# Nanobody mutations at a thioredoxin surface

How does a protein grip a surface where acidic side chains, exposed backbone and small nonpolar patches lie side by side? Covering the nonpolar patches is favorable, but each polar group that loses its water needs a new partner. This site on thioredoxin poses that problem for a nanobody and its binding loops, CDR1, CDR2 and CDR3.

Target sequence: MTTTHSIPVVDDDHFTAEVLEAERPVLVDFTAAWCPPCRMMKPVLEELAAERDDLAIVQVDVEDSTITAARYGVLSMPTFILFRGGAPVTQLVGARPKRRLERELDAVL

Starting binder: QLQLVESGGGLVQAGGSMRLSCAASRNLINFYAGWHRQAPGKQRELVAKIFFRRTDYADSVKGRFTISRDNTKNTVYLQMNSLKVEDTAVYYCAAQLISQEEPYWGQGTQVTVSS

All structures and changes in binding here are computed, and none has been checked by experiment. Numbering is sequential along each chain and follows no antibody scheme. Mutations are always in the binder, and each variant is made from the running best and compared with it.

## Y32R+F52Y

Binder Y32 rests against target H5 and hydrogen-bonds to the S6 backbone, while binder F52 covers target A56 and V58. Does Y32R+F52Y weaken or strengthen the association?

It is predicted to weaken it, and no reliable pose emerges. Both mutations add polarity, which may disturb packing, but their effects cannot be separated.

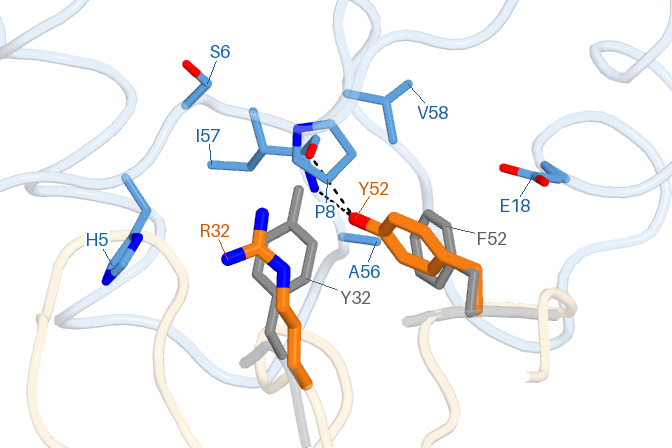
Y32R+F52Y near target H5, S6, A56 and V58, with old side chains gray, new ones orange and target residues blue. Dashes in these pictures mark polar contacts in a single prediction; the text counts only contacts that most of the models share.

## R26M+L97F+Q100N

Binder R26 bonds to the target's A50 backbone and pairs with its D53. Binder L97 touches target A50, and Q100 grazes target T3 and T4. With R26M+L97F+Q100N, would you call the binder stronger or weaker?

Weaker, by prediction, with its placement uncertain. Lost arginine bonds or a bulky ring at 97 could be responsible.

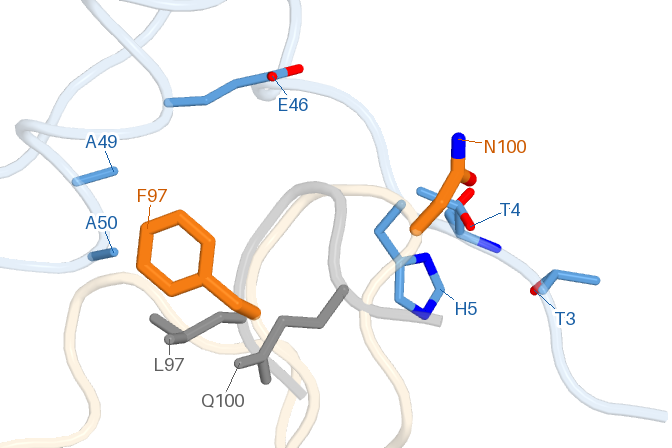
L97F and Q100N, overlaid on the earlier pose, near target T3, T4 and A50.

## Q96H+S99G

In CDR3, Q96 hydrogen-bonds to target H5 and the T3 backbone. Binder S99 touches target E46 and bonds backbone to backbone with H5. Will the target be bound less tightly after Q96H+S99G?

No, it is predicted to be bound far more tightly, and this becomes the running best. H96 lies against target H5 without the glutamine's hydrogen bonds, and G99 keeps only the backbone bond. Binder R54 and I98 gain contacts with target H14 and A49 respectively, while binder N30 loses its bond to A49. Glycine may let the loop settle better, though neither mutation can take sole credit.

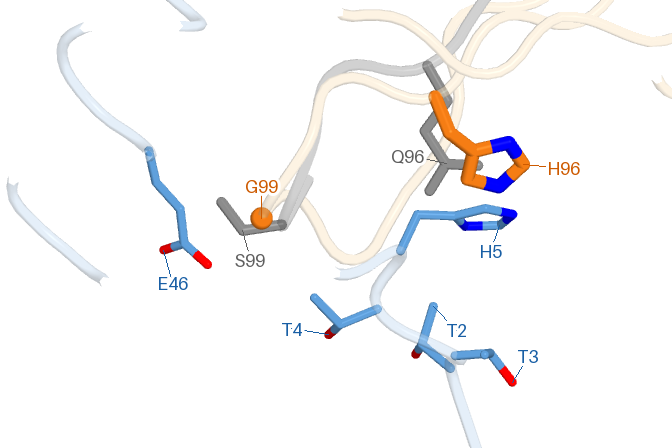
Q96H+S99G beside target T3, H5 and E46.

## R53T+E101D+E102F

Binder R53 makes a salt bridge and a hydrogen bond with target E21. Binder E101 brushes target T2 and T3, and binder E102 has no lasting partner. Does R53T+E101D+E102F loosen or tighten the association?

It tightens the modelled association, and all three mutations carry forward. T53 nestles against target E18 and hydrogen-bonds to it, D101 bonds to target T4, and F102 still lacks a steady contact. A short hydroxyl side chain plausibly suits the nearby glutamate.

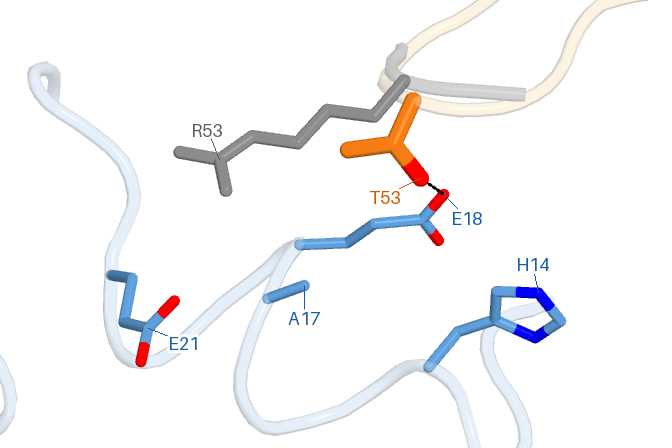
R53T beside target A17, E18 and E21.

## N27I+L97Y+G99V

Binder N27 and L97 touch target D53 and A50 respectively, and G99 bonds to the target's H5 backbone. Would N27I+L97Y+G99V make a stronger or weaker binder?

Much weaker, the prediction says, with no dependable pose. Added bulk at 97 and 99 may crowd CDR3.

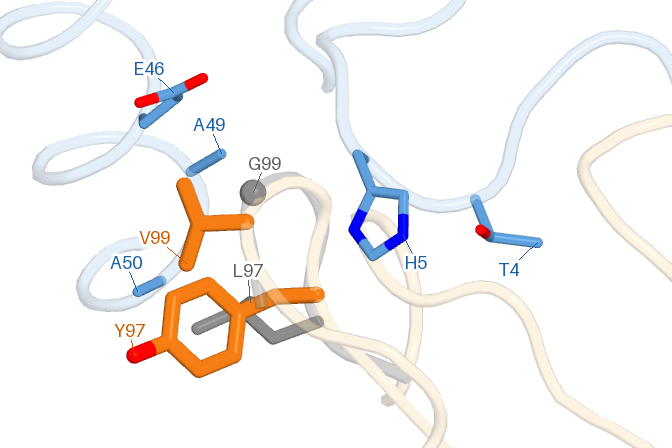
L97Y and G99V near target H5, E46 and A50.

## I29A+Y32V+T53R

Binder I29 sits among target R24, D53, L55 and A56. Y32 holds target H5 and S6, and T53 holds target E18. Will the grip be looser after I29A+Y32V+T53R?

Yes, it is computed to be far looser, and the geometry is unresolved. Shrinking two CDR1 side chains probably removes packing, though the arginine may also contribute.

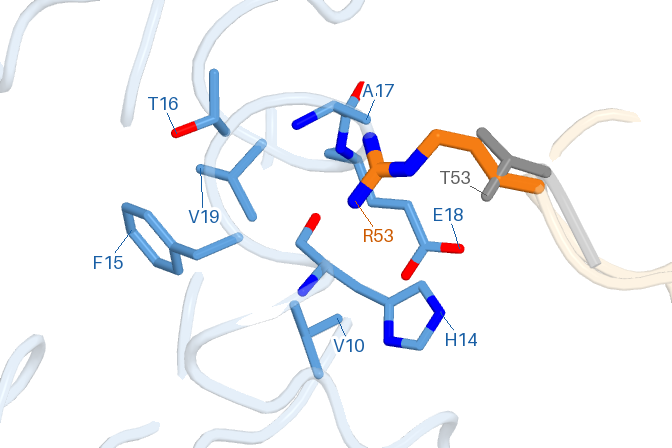
T53R, overlaid on the earlier pose, near target H14, A17 and E18.

## N30M+F52R

Binder N30 touches target A49 and bonds to the backbone of target R52, L55 and I57. Binder F52 meets target E18, A56 and V58. Does N30M+F52R weaken or strengthen binding?

It greatly weakens predicted binding, leaving no trustworthy pose. Methionine cannot reproduce the amide's bonds, and arginine brings charge to a partly nonpolar patch, so either could be costly.

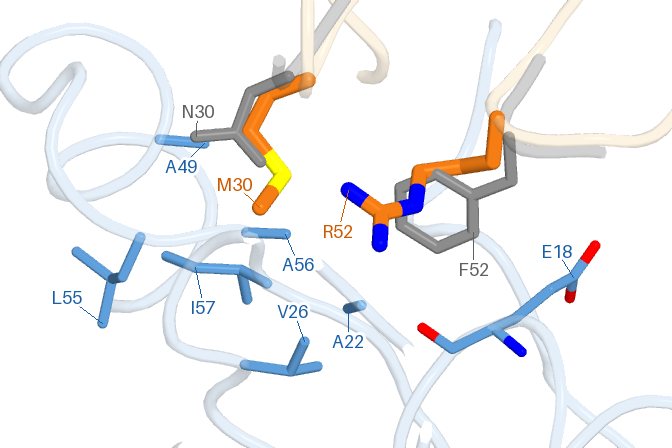
N30M+F52R, overlaid on the earlier pose, near target E18, L55, A56 and I57.

## I98N+G99H+D101F

Binder I98 lies against target I7, P8 and A49, while G99 and D101 bond to target H5 and T4 respectively. Would you expect a stronger or weaker binder from I98N+G99H+D101F?

A far weaker one is predicted, without a settled pose. Lost nonpolar packing, crowding and a lost hydrogen bond are all possible causes.

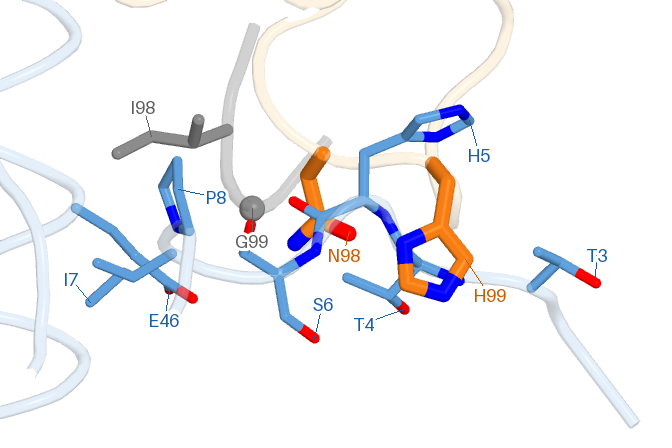
I98N and G99H, overlaid on the earlier pose, near target H5, I7 and P8.

## L97Y

Binder L97 leans on A50 in a target helix. Will the target be held less tightly after L97Y alone?

Yes, far less tightly in the model. Tyrosine still touches A50, and binder I98 even gains contact with target S6, so the contacts do not explain the loss. This mutation could account for much of the N27I+L97Y+G99V result.

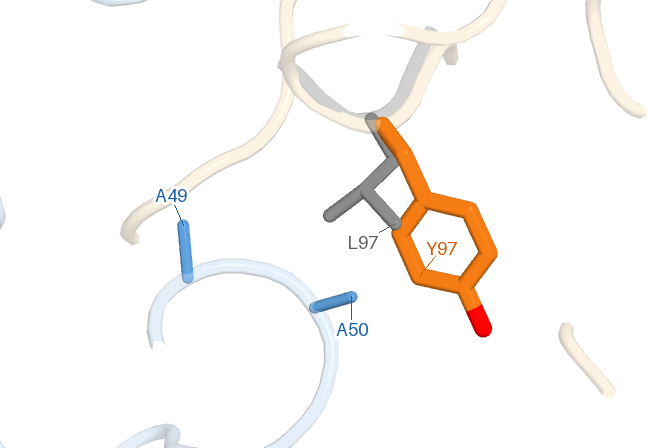
L97Y beside target A49 and A50.

## Y32P+F52R

Binder Y32 engages target H5 and S6, and F52 covers target E18, A56 and V58. Does Y32P+F52R weaken or strengthen the complex?

It sharply weakens the predicted complex, whose arrangement is uncertain. Proline removes the ring's hydroxyl and constrains the backbone, while arginine may again be a poor match for target V58.

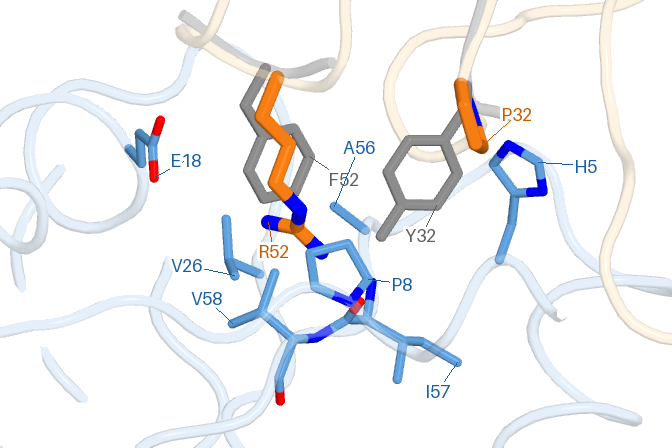
Y32P+F52R, overlaid on the earlier pose, near target H5, P8, E18 and V58.

## T53R

Binder T53 both touches and hydrogen-bonds to target E18. If T53R alone restored the arginine, would you call the result stronger or weaker?

Weaker, as computed. Arginine bonds to the target's A17 backbone and forms a salt bridge with E21, but gives up E18. Close hydrogen bonds seem worth more here than a flexible charge pair, which supports a role for threonine in the earlier gain.

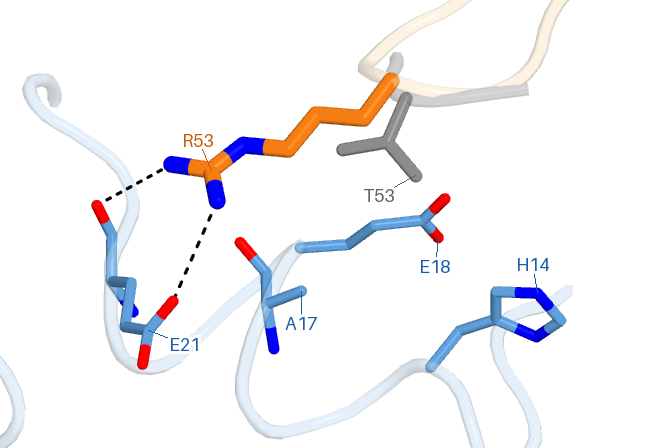
T53R beside target A17, E18 and E21.

## F52L

In CDR2, the F52 ring spans target E18, A56 and V58. Will binding be less tight after F52L?

No, tighter binding is predicted, and this variant becomes the running best. Leucine keeps target E18 and V58 and trades A56 for P8. Its smaller, branched shape probably fits the patch better while remaining nonpolar.

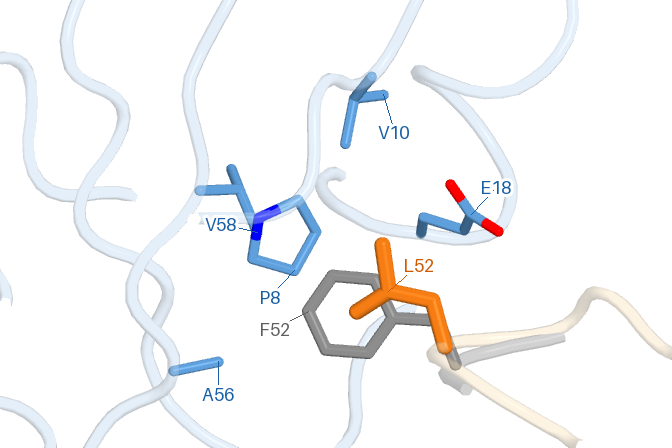
F52L among target P8, E18, A56 and V58.

## L52D

Binder L52 now fits between target P8, E18 and V58. Does L52D weaken or strengthen the association?

It weakens it severely in the calculation, which yields no reliable pose. Aspartate is close to leucine in shape, so the likely trouble is its charge, set against nonpolar residues and near target E18.

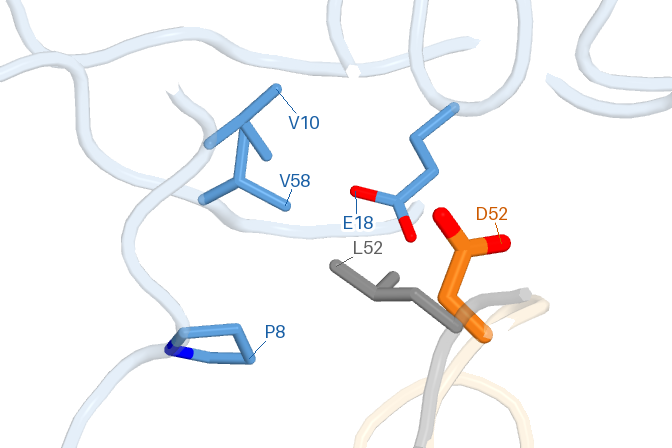
L52D, overlaid on the earlier pose, near target P8, E18 and V58.

## T53G+R54Q+G99D

Binder T53 contacts target A17 and E18. R54 pairs with target E18, touches H14 and bonds to the V9 backbone, while binder G99 bonds to target H5. Would T53G+R54Q+G99D give a stronger or weaker binder?

Far weaker, by prediction, and its position is unclear. Both CDR2 mutations probably loosen the hold on E18, and aspartate may fit poorly at 99.

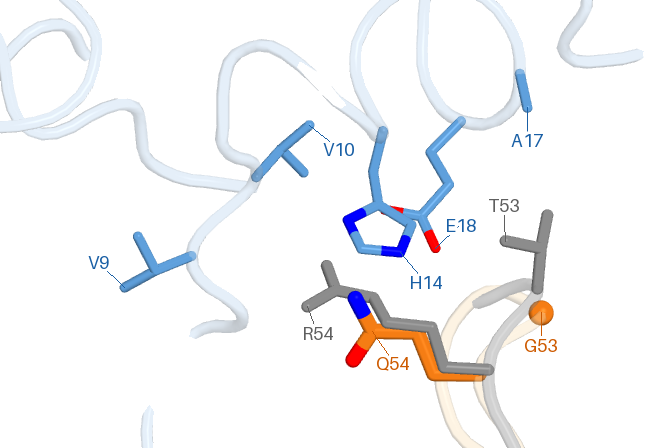
T53G and R54Q, overlaid on the earlier pose, near target V9, H14 and E18.

## Y32N

Binder Y32 now touches target H5 and P8 and bonds to the S6 backbone. Will the target be bound less tightly after Y32N?

Yes, predicted affinity falls. Asparagine hydrogen-bonds to target H5, and binder R26 gains a salt bridge with target D53. These apparently cannot replace tyrosine's broad surface and its reach to S6.

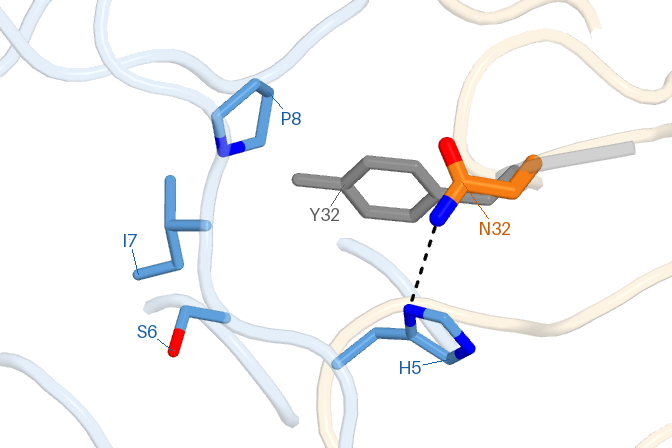
Y32N beside target H5, S6 and P8.

## R54G

Binder R54 links target V9, H14 and E18. Does R54G weaken or strengthen the interaction?

It is expected to weaken it greatly. Glycine hardly reaches target E18. Binder R26 and N30 also lose bonds to target A50 and R52 respectively, and L52 leaves target P8, suggesting that the arginine steadies the wider interface.

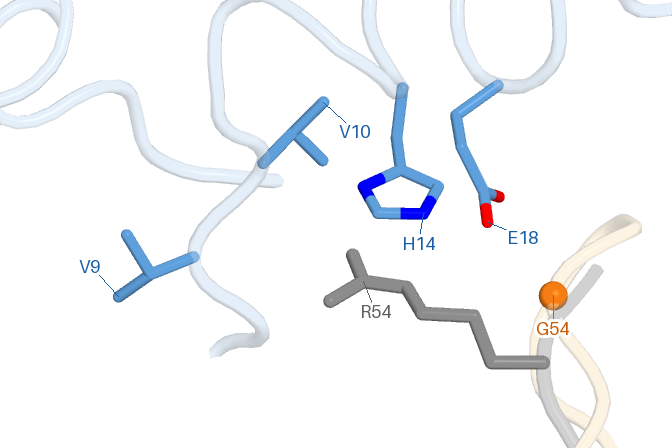
R54G beside target V9, H14 and E18.

## N30V

Binder N30 hydrogen-bonds to the backbone of target R52, L55 and I57. Would you call the N30V binder stronger or weaker?

Much weaker in the prediction, with no convincing pose. Valine, like methionine earlier, lacks the amide and would probably leave those backbone groups without partners.

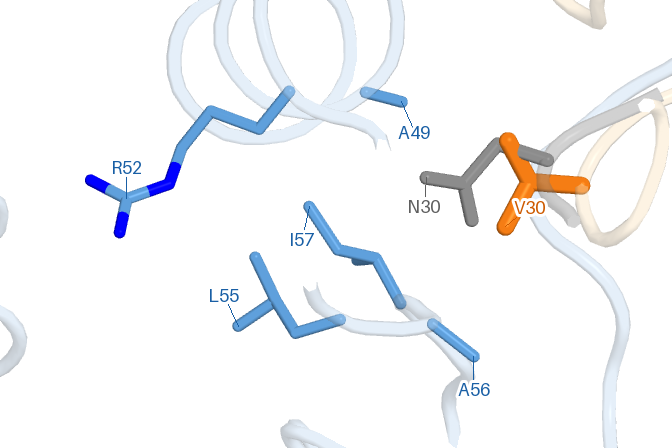
N30V, overlaid on the earlier pose, near target R52, L55 and I57.

## R26K+T53N+R54D

Binder R26 bonds to the target's A50 backbone, while T53 and R54 converge on target E18. Will the hold be looser after R26K+T53N+R54D?

Yes, the modelled hold is far looser. K26 has no steady partner, N53 bonds to the target's A17 backbone, and D54 puts negative charge beside target E18. Binder L52 also loses target P8 and V58. Repulsion likely contributes, although it is not tested alone.

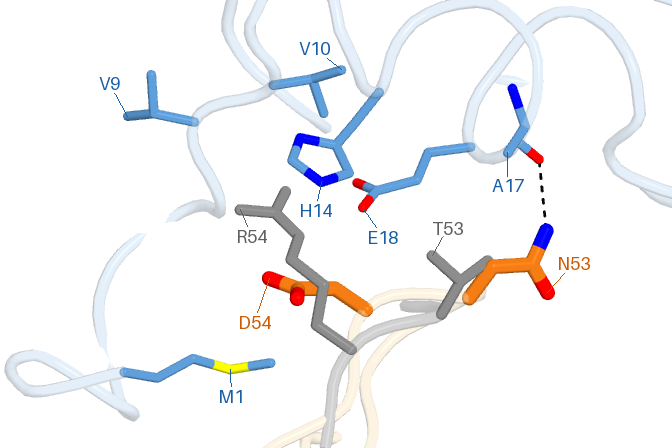
T53N and R54D beside target H14, A17 and E18.

## What this target wants from a binder

The best design overall carries F52L+R53T+Q96H+S99G+E101D+E102F and is predicted to bind far better than the start.

Its sequence: QLQLVESGGGLVQAGGSMRLSCAASRNLINFYAGWHRQAPGKQRELVAKIFLTRTDYADSVKGRFTISRDNTKNTVYLQMNSLKVEDTAVYYCAAHLIGQDFPYWGQGTQVTVSS

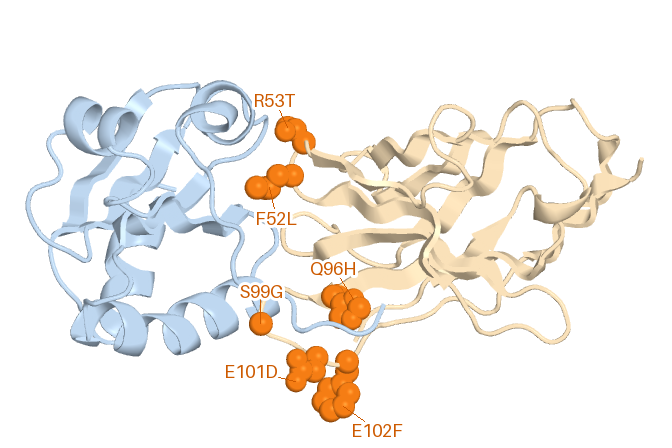
The final complex, with the target pale blue, the binder pale orange and side chains that differ from the start as orange spheres.

In CDR1, the predictions favor asparagine at 30 to satisfy the target's backbone and tyrosine at 32 to span target H5, S6 and P8. Binder I29 adds packing, though it is never changed alone.

In CDR2, they favor nonpolar leucine at 52 against target P8 and V58, with threonine at 53 and arginine at 54 holding target E18.

In CDR3, they favor leucine at 97 against target A50 and, as a pair, histidine at 96 and glycine at 99 along target H5. Binder I98 supplies nonpolar contact, but its separate value, like that of D101 and F102, is untested.

They argue against acidic residues near target E18, tyrosine at 97, arginine at 53, and losing the amide at 30, the aromatic ring at 32 or the arginine at 54.